# Reading an antibody interface on human PPT2

The antibody Fv studied here covers a patch of human lysosomal thioesterase PPT2 built from loops, short stretches of strand and parts of helices. The patch mixes exposed backbone with aromatic, aliphatic and charged side chains.

Target sequence: SYKPVIVVHGLFDSSYSFRHLLEYINETHPGTVVTVLDLFDGRESLRPLWEQVQGFREAVVPIMAKAPQGVHLICYSQGGLVCRALLSVMDDHNVDSFISLSSPQMGQYGDTDYLKWLFPTSMRSNLYRICYSPWGQEFSICNYWHDPHHDDLYLNASSFLALINGERDHPNATVWRKNFLRVGHLVLIGGPDDGVITPWQSSFFGFYDANETVLEMEEQLVYLRDSFGLKTLLARGAIVRCPMAGISHTAWHSNRTLYETCIEPWLS

Starting Fv: VH: QVQLVQSGAEVKKPGSSVKVSCKASGGTFSNYAISWVRQAPGQGLEYLGYIIPEYGTANYNEKFKGRVTITADKSTSTAYMELSSLRSEDTAVYYCARGSKWFDSLPYYMDVWGQGTMVTVSS VL: DVVMTQSPLSLPVTLGQPASISCRSSQSLVHSDGNTYLYWFQQRPGQSPRRLIYKVSNRDSGVPDRFSGSGSGTDFTLKISRVEAEDVGVYYCMQGTYWPPTFGQGTKLEIK

Predicted starting complex, target first:
Amino acid sequence: SYKPVIVVHGLFDSSYSFRHLLEYINETHPGTVVTVLDLFDGRESLRPLWEQVQGFREAVVPIMAKAPQGVHLICYSQGGLVCRALLSVMDDHNVDSFISLSSPQMGQYGDTDYLKWLFPTSMRSNLYRICYSPWGQEFSICNYWHDPHHDDLYLNASSFLALINGERDHPNATVWRKNFLRVGHLVLIGGPDDGVITPWQSSFFGFYDANETVLEMEEQLVYLRDSFGLKTLLARGAIVRCPMAGISHTAWHSNRTLYETCIEPWLS
Amino acid sequence: QVQLVQSGAEVKKPGSSVKVSCKASGGTFSNYAISWVRQAPGQGLEYLGYIIPEYGTANYNEKFKGRVTITADKSTSTAYMELSSLRSEDTAVYYCARGSKWFDSLPYYMDVWGQGTMVTVSS
Amino acid sequence: DVVMTQSPLSLPVTLGQPASISCRSSQSLVHSDGNTYLYWFQQRPGQSPRRLIYKVSNRDSGVPDRFSGSGSGTDFTLKISRVEAEDVGVYYCMQGTYWPPTFGQGTKLEIK
């Protein structure tokens, strides 16, 4: 039998969006119990990410308890950040595959339609004024906003991303790293045609330097310092990178080629 | 300087398959996107798909999905394009082209091209 | 698929005179990262395509400065300030913003 799969959706999203993914799993892994968590739907996905992490934690505990041999996580977009924080705060998680489906793991720095809806008069060059305020940090989008031109503000104001990345000192950082390292595999999925995640390489722990040149995961300080375990995971062969062009942000969970290539092999 | 050298011309019957090779030399291969493009006689260019050899990830223009398979062998720095169920309208020159490193930019930059492989489909 | 429309399809030009090729896309080519992924390729007779211009206006290394690209949104232009004999061939625009990449029909540049 196959391990249960837990699915965590993204910003302005709901469990309905994953119907095609559920169909693909049923076809290739019949009998797999798949739970798409129906929490923080729609506008509720704007609530602070730590609140979302707490709510999702409460929902996954009974699922994991019923599956002592382990579970898999498939976490889409903003949901991938929720899942990474879950893996850090849960000392008893039993996640084998953490599948990060086009998630802004190193942050977001892009003018997108959903940001225009939320902050209509802002542009990426000035959004730091909103996001790096106490009021701005009450919105999930601002919890992972990462302006490469205002790094000092990011490091001081980020209530979520700078903490889970180990970019700002936190008393739990050592424990969070230990917990995250218990994951069996970290599967990173994304691609250049996503159109929302900016830079798209954030899905692979890449990000802009101050000149907006994208640096790879292995060039990031958080990797070099092994702040939350990326260097250790890579050395174990536990990080799988699966880049795929030709997929827009809303299509990652409804593309059969993507599923067969990047997801299916990790659903043991 | 990287060069892409393709396999020689092929003549095929309708309904058969063809597999064209593209060998990279004088540079790195595995972490670059390798694209395939075709050009029917007297016609324009048509994108088929790509592969990133380091990860074995490939994607195809929907027009050709189901008939085209793109693969790579990292040990020989060679990419392959296989087209099945050949028809007369598949008669074309098939080119491979190297994009940027998969991580640096879109794979469609196609700055280095192979010499082309003529595939003729006739009975 | 994004449709790329070139004009003219045939362009006879006298040596030393300017040439201009237009390319229009069926939708804006501006990407979420602010870039516009519009390319120009040259195919000389009997040769493989060669990239001339990337991201609207950036010349590749080794491309003469008589070639220039311009445009925005949906309308783009390749200009050759003084056509030389070696410029004979077919010119294609291509968009890379949306999957799959798509090419214009080509513009055949001839000396006469």

All structures and effects described here are computational predictions, judged at the interface, and none is measured. Residues are numbered sequentially along each chain, not by an antibody scheme.

At the start, CDR-H2 lies along target Arg241 to Ala245. CDR-H3 covers target Trp200, Gln201, Phe204 and Val214 to Glu216, and shares the target's Pro192 to Gly195 loop with CDR-L1. Each step alters the baseline, the best design so far, and is compared with it. Changes carry forward only where stated.

## CDR-H3 and its neighbours

Step 1 changes heavy-chain Phe103 to Leu and Leu106 to Thr, and predicted affinity decreases sharply. The Phe103 ring rests against target Gln201, Val214, Leu215 and Glu216. Leucine keeps the backbone hydrogen bond to Gln201 but leaves that surface for target Trp200 and Phe204, while Thr106 only grazes target Pro192. Heavy-chain Asp104 also ends up near the like-charged target Glu216. Lost ring contact and charge repulsion are plausible causes, though neither change is isolated.

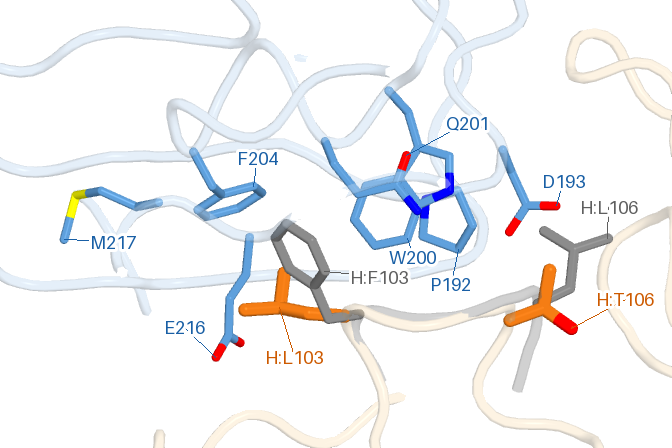
Heavy-chain Phe103 to Leu and Leu106 to Thr, with old side chains gray, new ones orange, and target residues including Pro192, Trp200, Gln201 and Glu216 blue. Throughout, dashed lines are the polar contacts of just the one model drawn; the text counts only contacts that most of the models share.

Step 2 changes heavy-chain Tyr55 to Asp, Asn59 to Tyr and Phe103 to Tyr, with light-chain Trp99 to Leu. The predicted effect is strongly negative. In the baseline, Tyr55 covers target Arg241 and Pro243, Asn59 hydrogen-bonds to the backbone of target Ala245, and Trp99 lies against target Gly246. The variant cannot be placed reliably on PPT2, so its contacts cannot tell us which change matters.

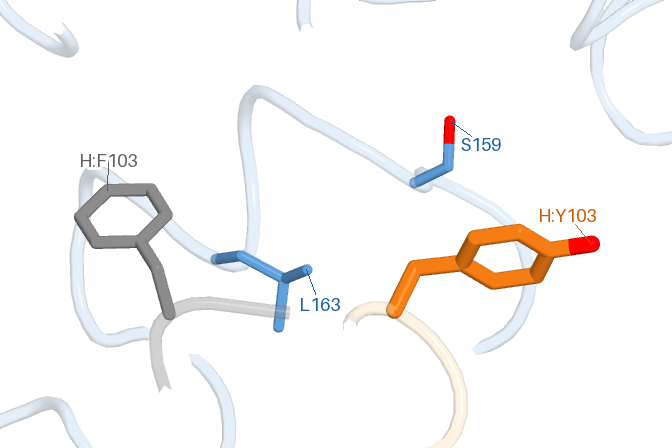
Heavy-chain Phe103 to Tyr, with the old binder laid onto the new pose near target Ser159 and Leu163.

## CDR-L1 and the heavy-chain loops

Step 3 combines heavy-chain Ala33 to Tyr and Leu106 to Thr with light-chain His31 to Arg and Asp33 to Ser. This design is predicted to bind much more tightly and becomes the baseline.

Heavy-chain Tyr33 reaches target Ala245, where alanine makes no lasting contact. Light-chain Arg31 keeps histidine's hydrogen bond to the backbone of target Pro192, and its long, positive side chain adds a salt bridge to target Asp193. Light-chain Ser33 bonds through its backbone to target Arg124. Any of these may contribute. Heavy-chain Thr106 gives up the contact with Pro192, so its presence here suggests that losing Phe103 is the greater problem in step 1.

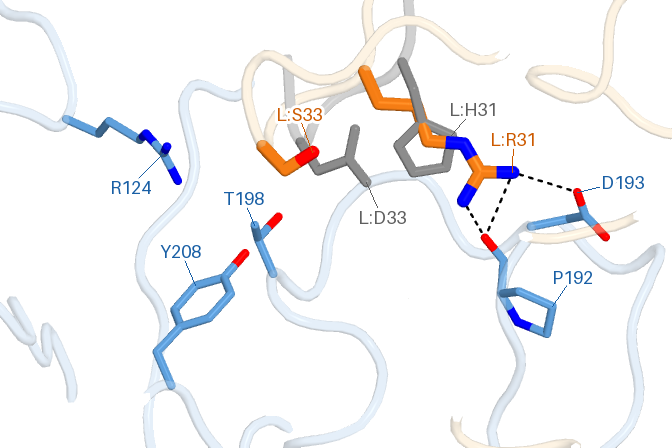
Light-chain Asp33 to Ser and His31 to Arg beside target Arg124, Pro192, Asp193, Thr198 and Tyr208.

Step 4 changes heavy-chain Tyr55 to Thr, Trp102 to Asp and Asp104 to His, plus light-chain Ser33 to Gln. Predicted affinity decreases greatly. Baseline Trp102 spans target Trp200, Phe204, Arg241 and Pro243, sharing the last two with Tyr55. Small polar side chains probably cover this surface poorly, but the variant's placement is too uncertain to confirm that.

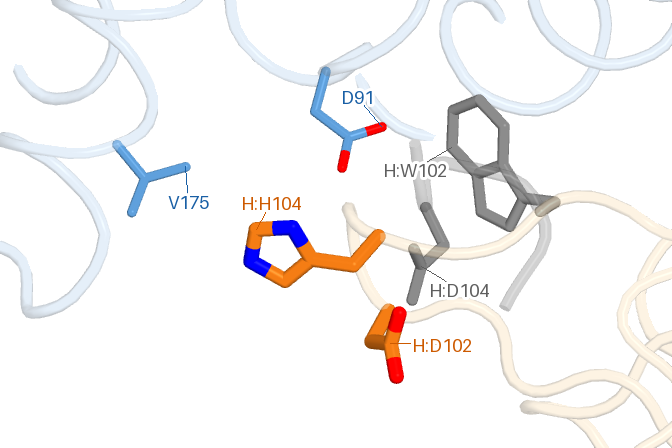
Heavy-chain Trp102 to Asp and Asp104 to His, with the old binder overlaid on the new pose near target Asp91 and Val175.

Step 5 changes heavy-chain Trp102 to Val and Ser105 to Gln, and light-chain Ser32 to Ile. The predicted effect is neutral. Val102 retains only target Pro243, though heavy-chain Phe103 takes up Trp200 and Phe204. The longer Gln105 trades a hydrogen bond to target Gln201 for bonds to the backbone of target Glu212 and Val214. Ile32 touches target Asp111 but loses serine's bonds to it and to Thr198. Gains and losses may cancel.

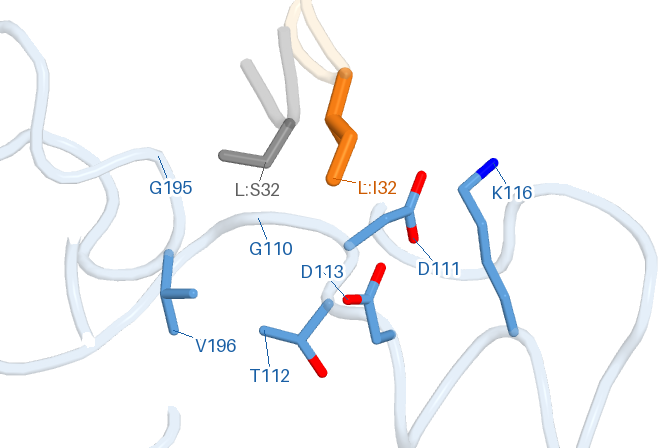
Light-chain Ser32 to Ile among target residues including Gly110, Asp111, Gly195 and Val196.

Step 6 changes heavy-chain Asn31 to Thr, Tyr50 to Ile and Glu54 to Asp, along with light-chain Ser32 to Tyr and Ser33 to Thr. Predicted affinity increases, and all five enter the baseline.

Ile50 still meets target Ala245, without tyrosine's hydrogen bond, and heavy-chain positions 31 and 54 remain out of steady contact. Light-chain Tyr32 gives up serine's bonds to lie against target Gly195, where the lack of a side chain may suit a flat ring. Thr33 loses the bond to target Arg124, while heavy-chain Ser105 gains one to target Trp200. These mixed exchanges do not clearly explain the gain.

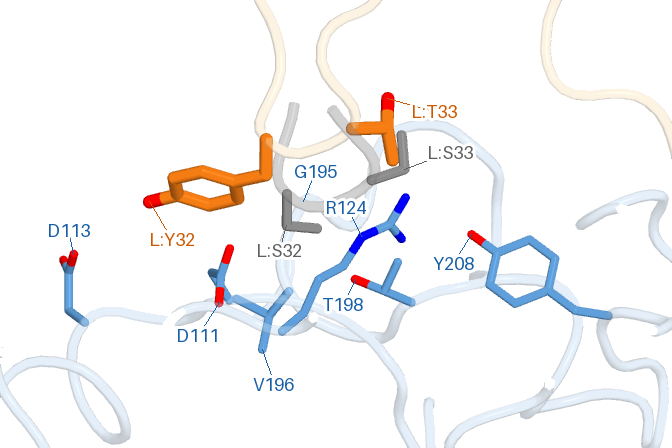
Light-chain Ser32 to Tyr and Ser33 to Thr near target Asp111, Arg124, Gly195 and Thr198.

## CDR-H2 and the rim of the interface

Step 7 changes heavy-chain Asp54 to Glu and Ala58 to Ile, leaving predicted affinity about the same. Neither acid at position 54 engages PPT2, and isoleucine, like alanine, only brushes target Met244 and Thr257. The extra bulk seems to find little to hold.

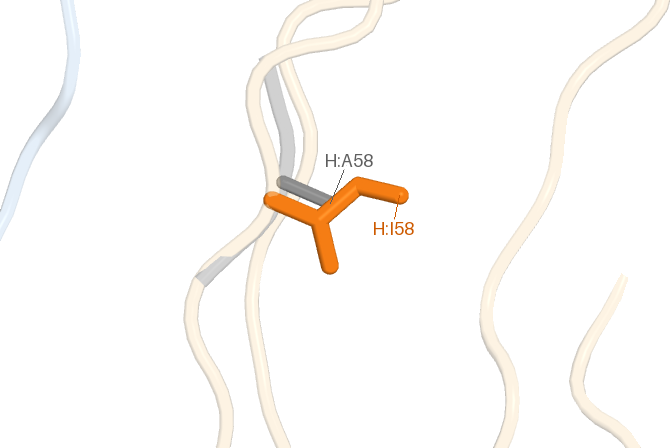
Heavy-chain Ala58 to Ile, with no target residue close enough to draw.

Step 8 changes heavy-chain Asp54 to Glu, Gly56 to Ser and Lys101 to Arg, with light-chain Lys55 to Gln. The predicted effect is again neutral. Unlike lysine, Arg101 forms a salt bridge with target Glu216. Ser56 skims target Thr261 as glycine does, and the other two positions have no lasting partner.

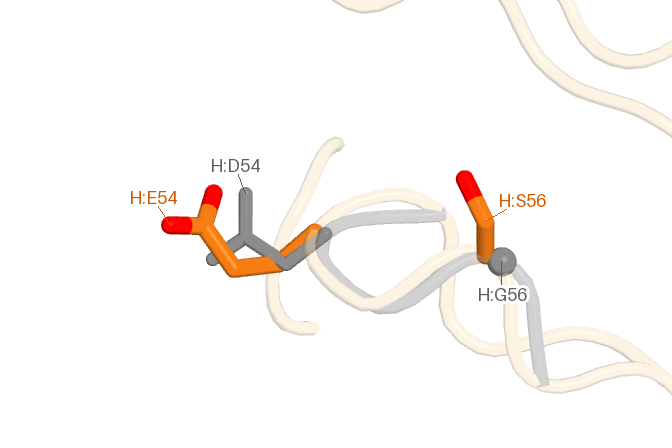
Heavy-chain Gly56 to Ser and Asp54 to Glu, with no target residue in drawing range.

Step 9 takes just heavy-chain Gly56 to Ser and light-chain Lys55 to Gln, and predicted affinity holds level. Neither position gains a contact. Light-chain Tyr32 exchanges its contact with target Gly195 for a hydrogen bond to target Thr198, apparently an even trade.

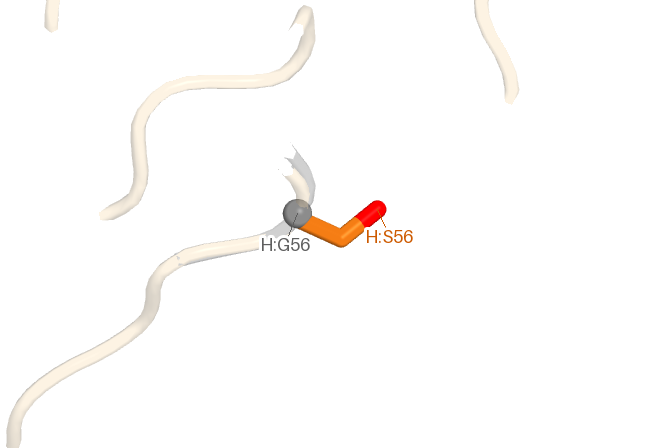
Heavy-chain Gly56 to Ser, with no target residue near enough to show.

Step 10 joins heavy-chain Gly27 to Tyr and Lys101 to Arg with light-chain Lys55 to Gln. The design is predicted to bind about as tightly as the baseline. Tyr27 and Gln55 do not engage the target, and Arg101 again pairs with target Glu216. That bridge has now appeared twice without benefit, perhaps because stripping water from the charges offsets their attraction.

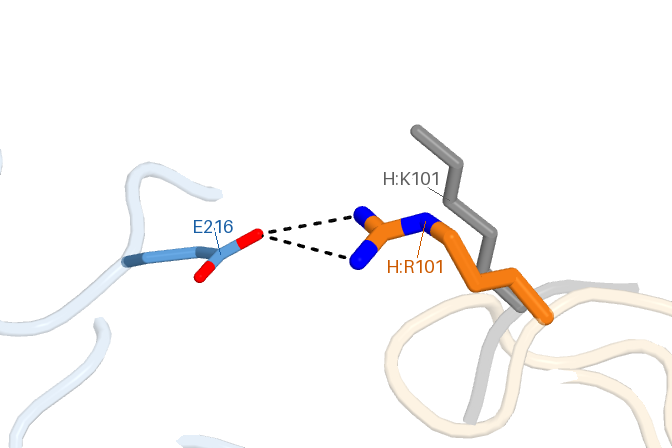
Heavy-chain Lys101 to Arg beside target Glu216.

Step 11 changes only heavy-chain Asp54 to Glu and Gly56 to Ser. The predicted effect is slightly positive, and both are carried forward. The contacts stay the same and offer no explanation. Since this pair is also part of the neutral step 8, the gain deserves little weight.

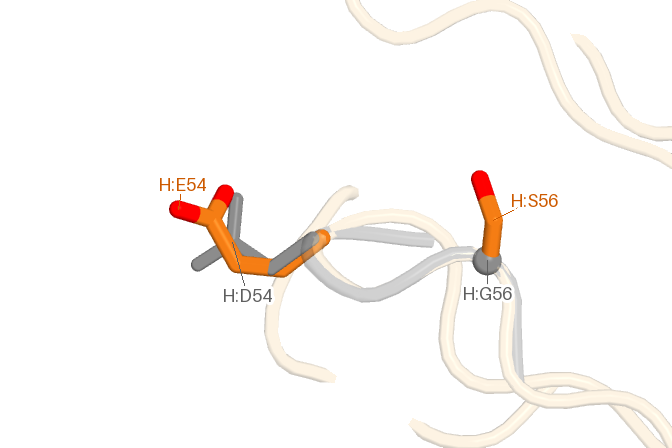
Heavy-chain Gly56 to Ser and Asp54 to Glu, with no target residue close enough to appear.

## Heavy-chain positions along the target's strands and loops

Step 12 changes heavy-chain Ala58 to Tyr and Phe103 to Gln, and the design is predicted to bind more weakly. Tyr58 gains contact with target Thr257. Gln103 keeps the backbone bond to target Gln201 and hydrogen-bonds to target Glu216, but lets go of Val214 and Leu215. The same loss occurs in step 1, suggesting that this nonpolar stretch favors the phenyl ring.

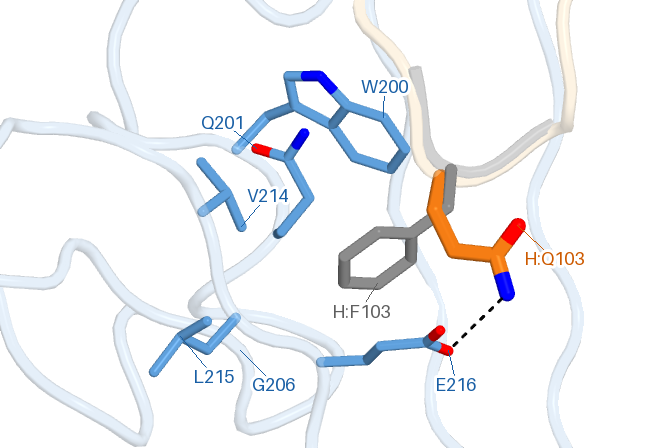
Heavy-chain Phe103 to Gln among target residues including Gln201, Val214, Leu215 and Glu216.

Step 13 makes a single change, heavy-chain Asn59 to Leu, and predicted affinity decreases. Asparagine sits against target Met244 and hydrogen-bonds to the backbone of Ala245. Leucine's side chain cannot make that bond and meets target Gly246 and Thr257 instead, while heavy-chain Thr57 also loses Met244. The effect belongs to this change alone, and the missing amide is a likely reason.

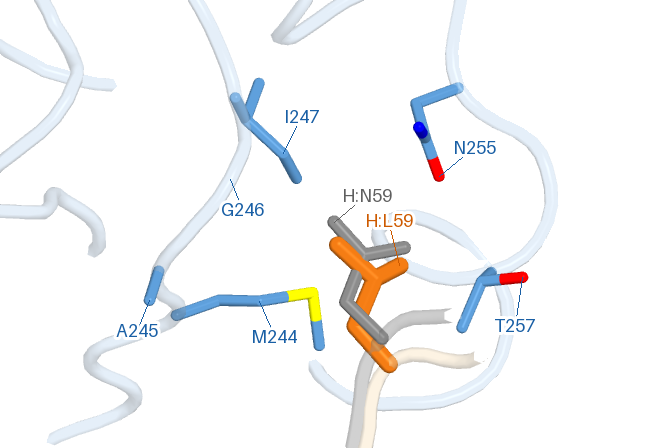
Heavy-chain Asn59 to Leu near target Met244, Ala245, Gly246 and Thr257.

Step 14 changes heavy-chain Ser56 to Gly and Asn61 to Ala, with a neutral predicted effect. Position 56 still grazes target Thr261, and framework position 61 makes no steady contact. Among other losses, light-chain Arg31 drops its salt bridge to target Asp193, a caution against crediting step 3 to that bridge alone.

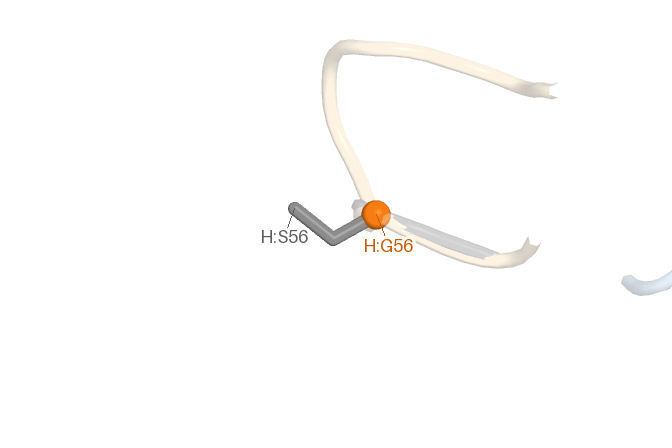
Heavy-chain Ser56 to Gly, with no target residue within drawing distance.

## The whole interface

The best design comes from step 11. It has a confidently modelled interface and is predicted to bind much more tightly than the start. It differs by heavy-chain Thr31, Tyr33, Ile50, Ser56 and Thr106, and light-chain Arg31, Tyr32 and Thr33.

Final Fv: VH: QVQLVQSGAEVKKPGSSVKVSCKASGGTFSTYYISWVRQAPGQGLEYLGIIIPEYSTANYNEKFKGRVTITADKSTSTAYMELSSLRSEDTAVYYCARGSKWFDSTPYYMDVWGQGTMVTVSS VL: DVVMTQSPLSLPVTLGQPASISCRSSQSLVRYTGNTYLYWFQQRPGQSPRRLIYKVSNRDSGVPDRFSGSGSGTDFTLKISRVEAEDVGVYYCMQGTYWPPTFGQGTKLEIK

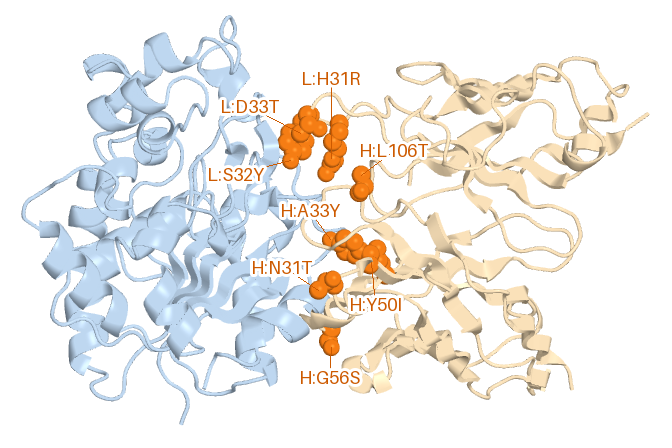
The final complex, with PPT2 pale blue, the Fv pale orange, and side chains that differ from the start as orange spheres.

The predictions favor nonpolar cover combined with hydrogen bonds to PPT2's exposed backbone. In the heavy chain, that means Phe103 over target Val214 and Leu215, Tyr55 and a hydrophobic residue at 102 around target Pro243, and small polar Thr57 and Asn59 bonding to the backbone of target Pro243 and Ala245. Heavy-chain Tyr33 beside Ala245, light-chain Arg31 by target Asp193 and light-chain Tyr32 over target Gly195 are also favored, though only as members of groups of changes.

The predictions argue against leucine at heavy-chain 59 and, less directly, against replacing Phe103 or exchanging the rings at heavy-chain 55 and 102 for small polar or acidic side chains. Extra bulk at the rim, or an added salt bridge to target Glu216, is expected to bring little.